# Nanobody replacements against a Thoeris anti-defense 2-like protein

This site asked a binder to cover hydrophobic side chains spread over a helix, strands and loops, while accommodating the charged and polar groups among them. The target was a Thoeris anti-defense 2-like domain-containing protein from Lactobacillaceae, and the binder was a nanobody. All structures and binding outcomes here came from computed predictions, not measurements.

Target sequence, possibly one domain of the protein: MNIRDAILQAKKDGLCITRKSMPNSYFYPTNGVGRTIICRENGSFVVPGWEPQLNDLIATDWKISTVKPEKITDSQLERWSADMIENLKKEADKASK

Starting nanobody: DVQLVESGGGLVQAGGSLRLSCAASGFTFRNYGMIWGRQAPGKGREWVSGIEAFSGRTYYASSVKGRFTISRDNAKNTLYLQMNNLKPEDTALYYCATLAFTSASSPDFRPYWGQGTQVTVSS

Folding the sequences together gives this model.
């Protein structure tokens, strides 16, 4: 189905959408600060702020998943942001070796 | 494609100041934390400073704390490093970096680095 219909149907039950071409990624669109959130199959948060490309927006292989995203709060986004800085620090130090 | 382009490097005398810029494109800049790193001649890369995406919280290596200030302008997709009281040991190639997705079909973070801008501090 198209992305609009997938979102509207999945929203009724608070579920993520997914695509056949992206079998490991689950998407939860929001009007919140995290925008569209990517989750794992178990509903755990991976990343906020997914930017769809044109081909994602016009795709017809969107479907409703059984994945219910865990609740994402402003505090969890701040923790994710802090973890990202720590990971970048590790990547910089690793590249030096 | 993710691109990071640094500018503002140059030759400066010890005690001087420089402001570095990092122009970002190919991703939603406001959603990603950013760092500055540097690489001195004959040495490995070292982390210098970082800024969080949402909170704007800043972090500094002990060697630069109190002298350097990281900032970002999300409207301009630009990261900054204000460097004051520069010392000869600050001489290095300075680069910006982020972790971002390249594709939602591969939902792992990947590091991206700029090419760097040279800062040379003469005694």
């Amino acid at each position: 189905m198209n992305i609009r219909d997938a979102i509207l149907q999945a929203k009724k039950d608070g579920l993520c959408i997914t695509r056949k071409s992206m079998p490991n990624s689950y998407f939860y669109p929001t009007n919140g600060v995290g925008r569209t959130i990517i989750c794992r199959e178990n509903g755990s948060f991976v990343v906020p702020g997914w930017e769809p490309q044109l081909n994602d927006l016009i795709a017809t292989d969107w479907k409703i998943s059984t994945v219910k995203p865990e609740k994402i709060t402003d505090s969890q986004l701040e923790r994710w942001s802090a973890d990202m800085i720590e990971n970048l620090k590790k990547e910089a130090d690793k590249a030096s070796k | 494609d993710v691109q990071l382009v640094e500018s503002g490097g140059g030759l400066v005398q010890a005690g001087g100041s420089l402001r570095l810029s990092c122009a970002a494109s190919g991703f939603t800049f406001r959603n990603y934390g950013m760092i500055w790193g540097r690489q001195a001649p004959g040495k490995g890369r070292e982390w210098v400073s970082g800024i969080e995406a949402f909170s704007g919280r800043t972090y500094y290596a002990s060697s630069v704390k109190g002298r350097f200030t990281i900032s970002r302008d999300n409207a301009k997709n630009t990261l900054y490093l204000q460097m004051n009281n520069l010392k000869p040991e600050d001489t290095a190639l300075y680069y910006c970096a982020t972790l971002a997705f390249t594709s939602a079909s591969s939902p792992d973070f990947r590091p991206y680095w700029g090419q760097g801008t040279q800062v040379t501090v003469s005694s």

Residues are numbered sequentially along each chain, not by an antibody scheme. Each round made replacements in the best design so far, initially the starting nanobody.

1. Relative to the starting design, T98H+A104M was predicted to bind far worse. In the binder's CDR3, Thr98 had grazed target Leu88, while Ala104 had nestled against target Met22, Phe27 and Trp50, its backbone hydrogen-bonded to target Ser25. The variant could not be placed reliably. Crowding by the larger side chains was plausible, but neither could be singled out.

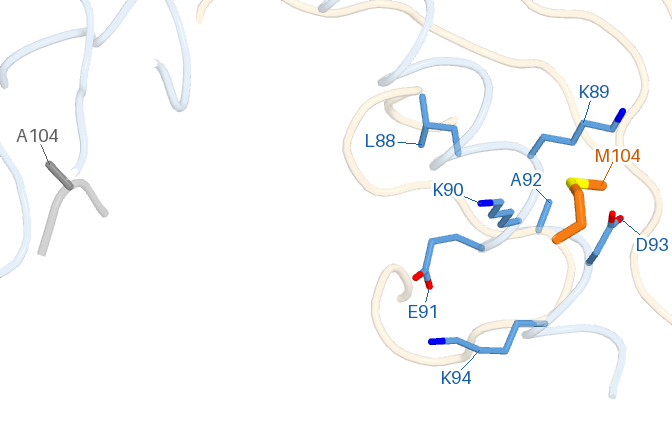
A104M with the variant laid onto the earlier design's pose, showing the old side chain in gray, the new in orange and target Leu88 through Lys94 in blue. Only one of the repeated predictions is pictured each time, with dashes for its possible hydrogen bonds; the description keeps to bonds found in a majority of the models.

2. Against the target, the F54I+P111K variant performed worse in the model than the starting design. Phe54 in CDR2 had rested its ring on target Val33, Pro48, Leu77 and Trp80, and Pro111 in CDR3 had lain against target Glu91. No dependable pose emerged, so the cost could have come from losing the ring, exchanging a rigid proline for lysine, or both.

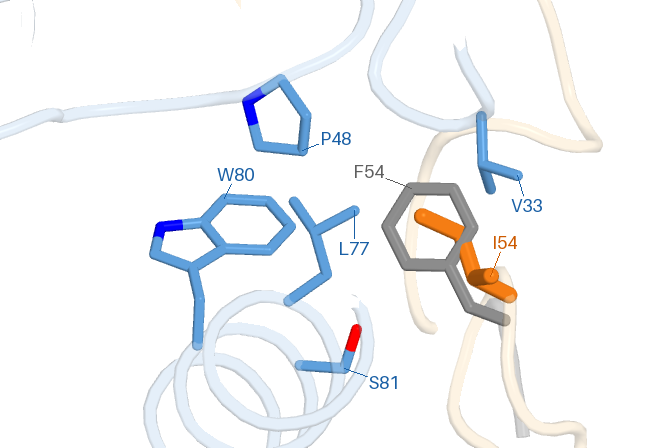
F54I beside target Val33, Pro48, Leu77 and Trp80.

3. The E52V+S105F variant showed reduced predicted binding. Glu52 in CDR2 had leaned on Ser81 and Ala82 of the target helix, and Ser105 in CDR3 had just reached target Ser21 and Met22. Both polar side chains became hydrophobic, but the modelled complex was too uncertain to show which was unwelcome.

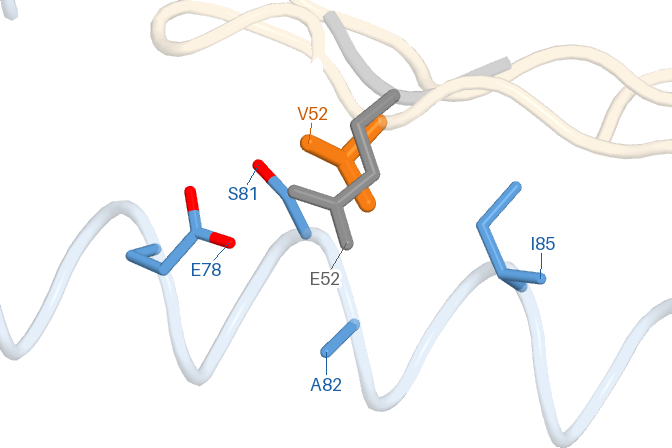
E52V beside target Glu78, Ser81, Ala82 and Ile85.

4. Computed binding under T28N+G50F was severely impaired. Thr28 in CDR1 had hydrogen-bonded to target Glu51 through both backbone and side chain, and Gly50 in CDR2 had lightly touched target Ile85. The variant had no trustworthy pose. A phenyl ring may not have fitted where glycine had been, although this pair did not isolate that effect.

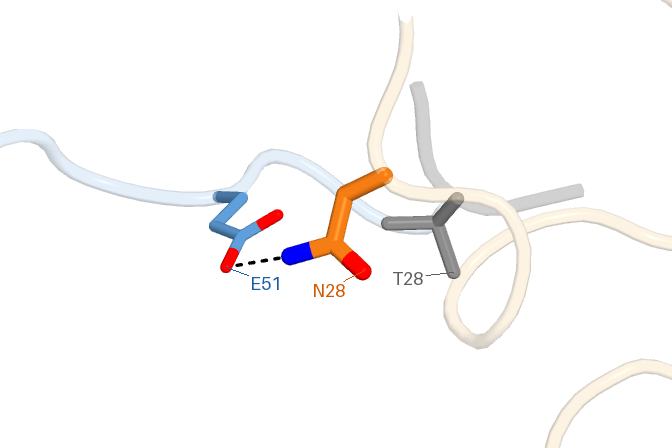
T28N beside target Glu51.

5. Compared with the starting design, I35T+A104L was expected to bind far worse. Ile35 in CDR1 had made a hydrophobic contact with target Leu88, and binder Ala104 had sat against target Met22, Phe27 and Trp50. Threonine offered less nonpolar surface and leucine needed more room, but with the new contacts unresolved, either explanation remained a guess.

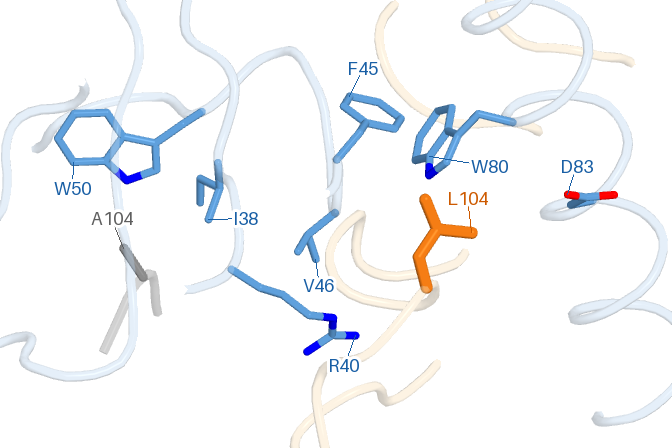
A104L with the variant laid onto the earlier design's pose, near target Ile38, Arg40, Val46 and Trp50.

6. The F54R+F109M variant performed about on par with the starting design in the prediction. Binder Arg54 only skimmed target Pro48 and Gly49, giving up the ring's hydrophobic packing. In CDR3, Phe109 had covered target Val47, Trp80 and Met84, of which methionine kept only Met84. Binder Ala104 also left target Met22, while binder Arg30 gained a salt bridge to target Glu51 that may have offset some losses. The pair was not kept.

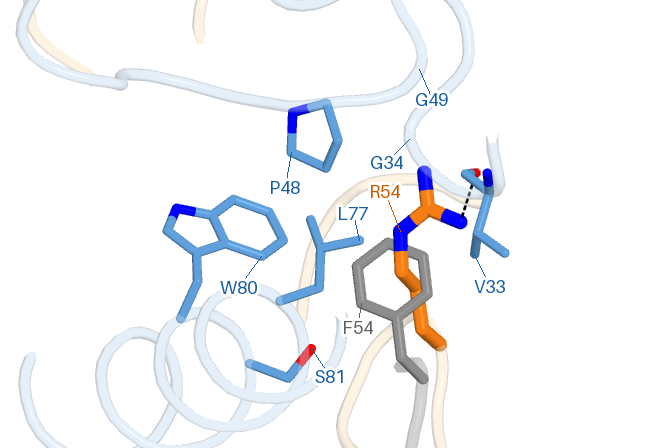
F54R among target Val33, Pro48, Gly49, Leu77 and Trp80.

7. The D108E variant showed essentially unchanged predicted binding and was set aside. Neither acid at this CDR3 position held a steady target contact, so lengthening the side chain presumably mattered little. The salt bridge from binder Arg30 to target Glu51 appeared again, without evident benefit.

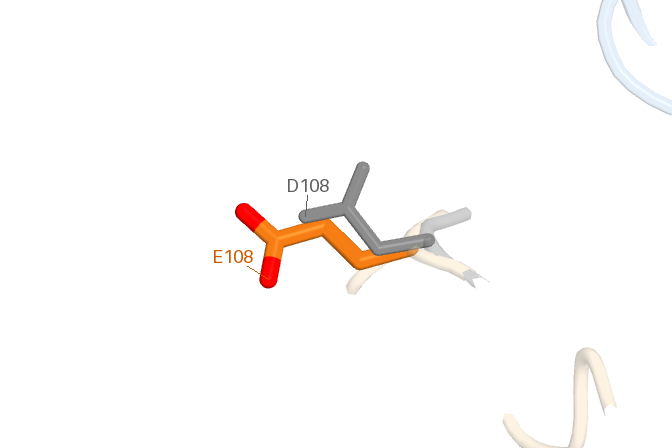
D108E, with no target residue close enough to be drawn.

8. Modelled binding under E52G was improved. Binder Glu52 had pressed on target Ser81 and Ala82, whereas glycine only brushed Ser81 and Ile85. The gains came nearby: binder Phe54 reached target Ser81, and binder Ser55 hydrogen-bonded to target Glu78 through backbone and side chain. Removing a bulky acid near Glu78 probably let CDR2 settle against the helix. This became the best design so far.

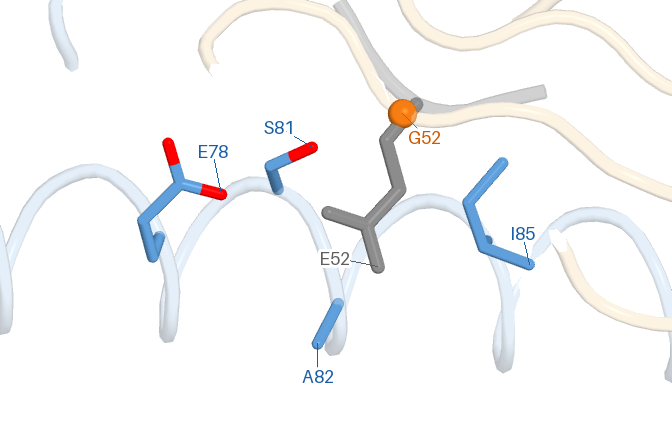
E52G beside target Glu78, Ser81, Ala82 and Ile85.

9. Relative to the E52G design, F54R was predicted to bind worse. The ring had packed against target Val33, Pro48, Leu77, Trp80 and Ser81, but arginine made only glancing contact with Val33 and Leu77. Binder Ser55 lost its bonds to target Glu78, though binder Tyr32 gained contact with target Met84. A charged side chain seemed ill suited to this nonpolar patch; in round 6, F109M or the different background may have masked that cost.

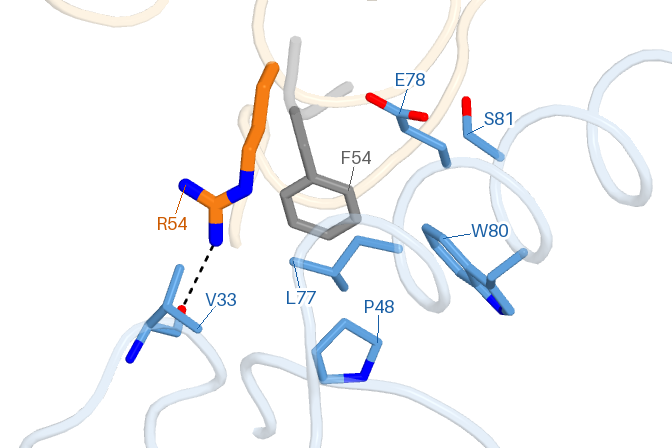
F54R among target Val33, Pro48, Leu77, Glu78 and Trp80.

10. In the model, the T98L+A104V variant performed far worse than the best design so far. Binder Thr98 had lain at the edge of target Leu88, and binder Ala104 against target Trp50. As in round 1, enlarging both left no credible pose, suggesting limited room at one or both positions.

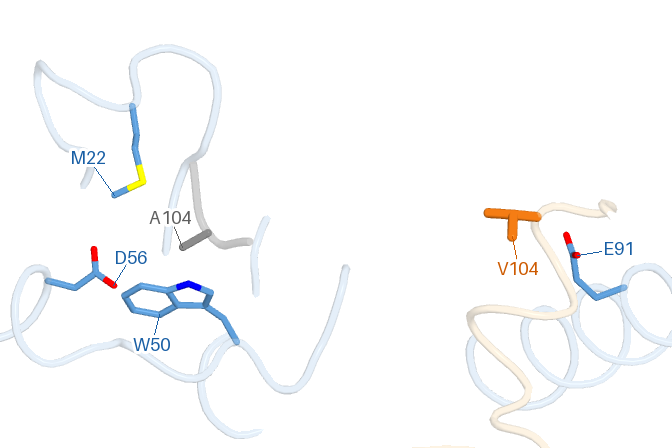
A104V with the variant laid onto the earlier design's pose, near target Met22, Trp50, Asp56 and Glu91.

11. The P111S variant showed about the same computed binding and was not carried forward. Serine turned proline's faint contact with target Glu91 into a hydrogen bond, and framework Trp113 came to rest on target Glu91 and Ala92. These added contacts brought no clear advantage, perhaps because the loop also lost proline's rigidity.

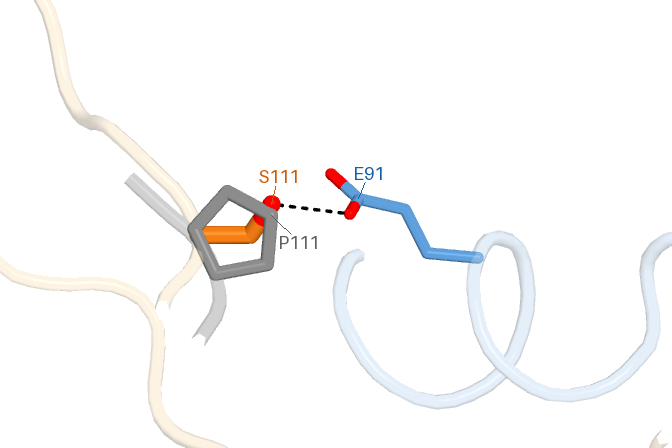
P111S beside target Glu91.

12. Predicted binding under R30F was preserved. Arg30 in CDR1 had stood near the like charge of target Arg35, whereas phenylalanine lay against target Val33. Trading repulsion for a hydrophobic contact looked favorable, so the contacts did not explain the tie. Arg30 stayed.

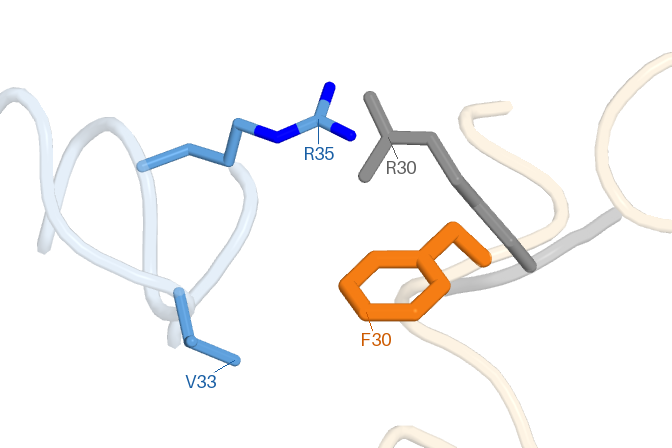
R30F beside target Val33 and Arg35.

13. Relative to the best design so far, T28Y was expected to bind about the same. Binder Thr28 had hydrogen-bonded to target Glu51, which tyrosine scarcely reached. That bond apparently contributed little, as often happens when water can substitute for a polar partner. Thr28 was retained.

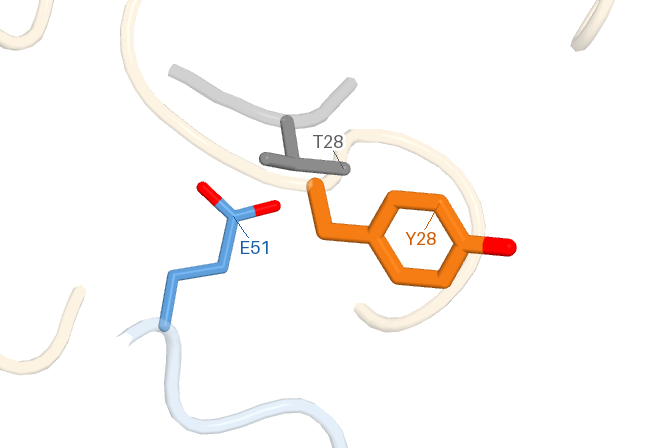
T28Y beside target Glu51.

14. The F101S+F109L variant performed far better in the prediction than the best design so far, and replaced it. In CDR3, Phe101 had rested on target Ile38, while serine only grazed target Val47. Binder Leu109 kept phenylalanine's contacts with target Val47 and Trp80 and added Met84. Binder Pro107 gained packing against target Val46, as did binder Trp113 against target Glu91. Shedding the bulky rings may have let the loop seat more closely, but neither replacement was tested alone.

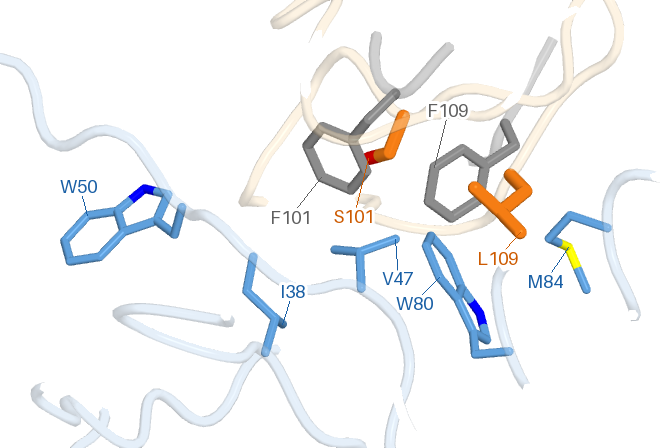
F101S+F109L among target Ile38, Val47, Trp50, Trp80 and Met84.

15. The G50L variant showed sharply reduced predicted binding. Binder Gly50 had been only just in contact with target Ile85, and with leucine no reliable pose was found. Together with round 4, this suggested that a light contact here did not mean spare room for a large side chain.

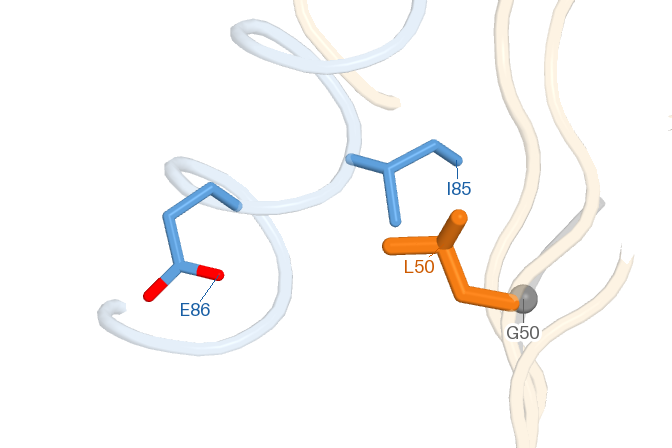
G50L with the variant laid onto the earlier design's pose, near target Ile85 and Glu86.

16. Computed binding under Y32S was impaired. Tyr32 in CDR1 had lain against target Trp80, whereas serine made no lasting target contact. The small polar side chain was probably too short to replace that aromatic packing.

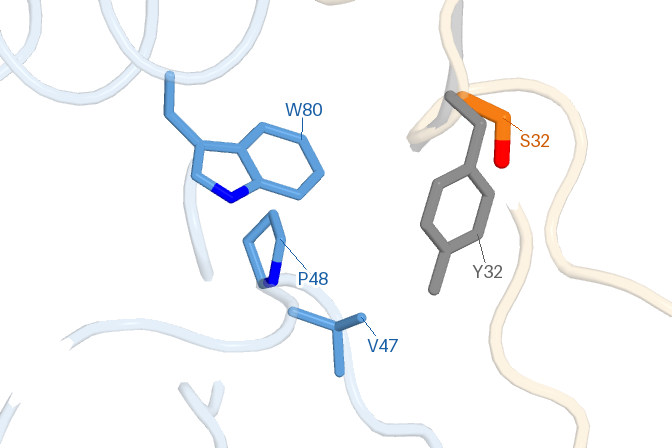
Y32S beside target Val47, Pro48 and Trp80.

17. Compared with the best design so far, P107I+L109Y was predicted to bind far worse. Pro107 in CDR3 had covered target strand residues Ile38 and Val46, but isoleucine kept only a trace of the Val46 contact. Binder Tyr109 still met target Val47, Trp80 and Met84. Backbone hydrogen bonds from binder Trp47 to target Asp93 and from binder Ala104 to target Ser25 disappeared, and binder Arg30 exchanged its bridge to target Glu51 for proximity to target Arg35. Either replacement could have shifted the whole interface.

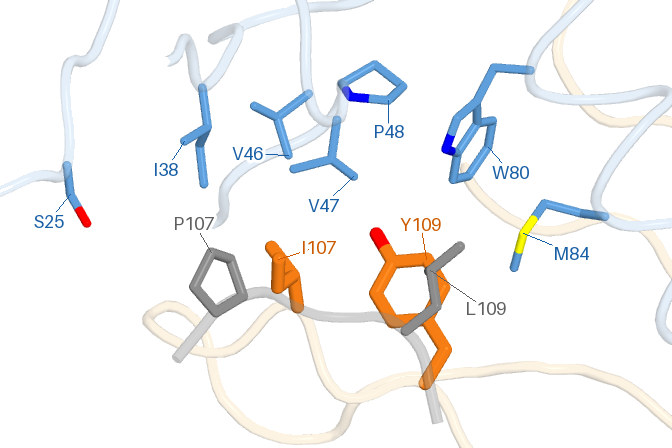
P107I+L109Y among target Ile38, Val46, Val47, Trp80 and Met84.

18. The F54V variant performed worse in the model than the best design so far. Valine held on to target Leu77, Glu78 and Ser81 but lost Val33, Pro48 and Trp80, and binder Leu109 also parted from Trp80. Target Arg35 gained a hydrogen bond from binder Asn31, along with a like-charged neighbor in binder Arg30. Hydrophobicity without the ring's reach seemed insufficient.

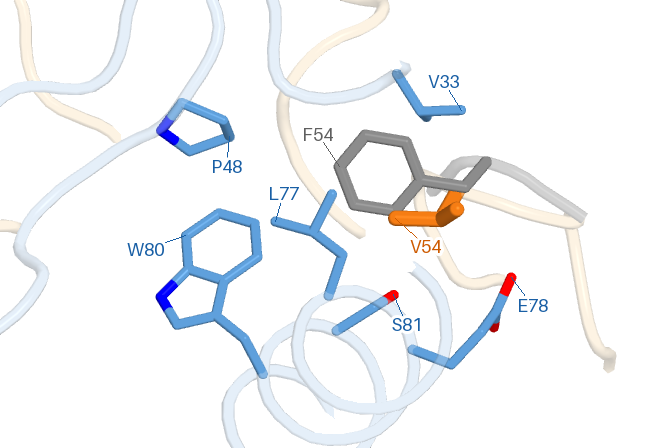
F54V among target Val33, Pro48, Leu77, Glu78, Trp80 and Ser81.

19. The A104I variant showed greatly reduced predicted binding. Isoleucine kept alanine's contacts with target Phe27 and Trp50 and added Met22, but lost the backbone hydrogen bond to target Ser25. Binder Trp47 also lost its bond to target Asp93, and binder Arg30 approached target Arg35. Extra bulk probably displaced the loop backbone, consistent with every paired enlargement of Ala104.

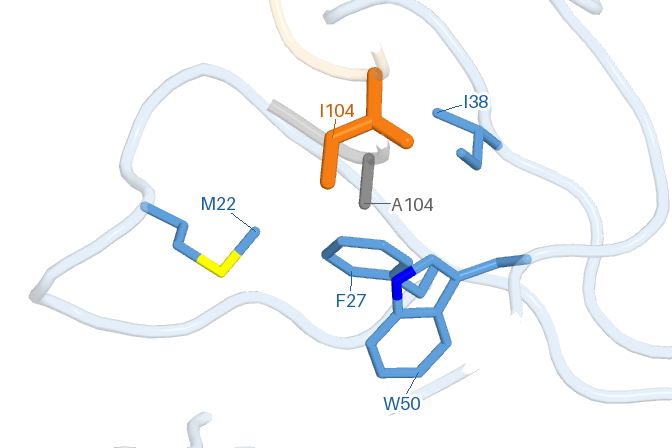
A104I among target Met22, Phe27, Ile38 and Trp50.

The best design overall carried E52G+F101S+F109L. It was predicted to bind far better than the start, with moderate confidence in its modelled interface.

Final sequence: DVQLVESGGGLVQAGGSLRLSCAASGFTFRNYGMIWGRQAPGKGREWVSGIGAFSGRTYYASSVKGRFTISRDNAKNTLYLQMNNLKPEDTALYYCATLASTSASSPDLRPYWGQGTQVTVSS

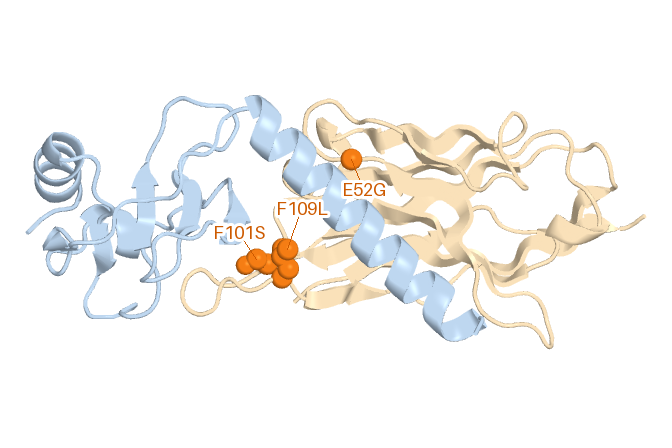
The final complex, with the target in pale blue, the binder in pale orange and side chains that differ from the start as orange spheres.

The predictions favored a binder that covered the hydrophobic surface around target Trp80 with aromatic side chains at binder positions 54 and 32. In CDR3 they favored Ser101 and Leu109 as a pair, with Pro107 over the target strands. Binder Ile35, Tyr59 and Leu99 also packed along the target helix, though none was tested alone. Small residues appeared equally important: binder Gly50, Gly52 with nearby Ser55 bonded to target Glu78, and Ala104 with its backbone bonded to target Ser25. Binder positions 28, 30, 108 and 111 tolerated the single replacements tried, without clear gain. The predictions argued against added bulk at 50 or 104, removing the rings at 32 or 54, and combining isoleucine at 107 with tyrosine at 109.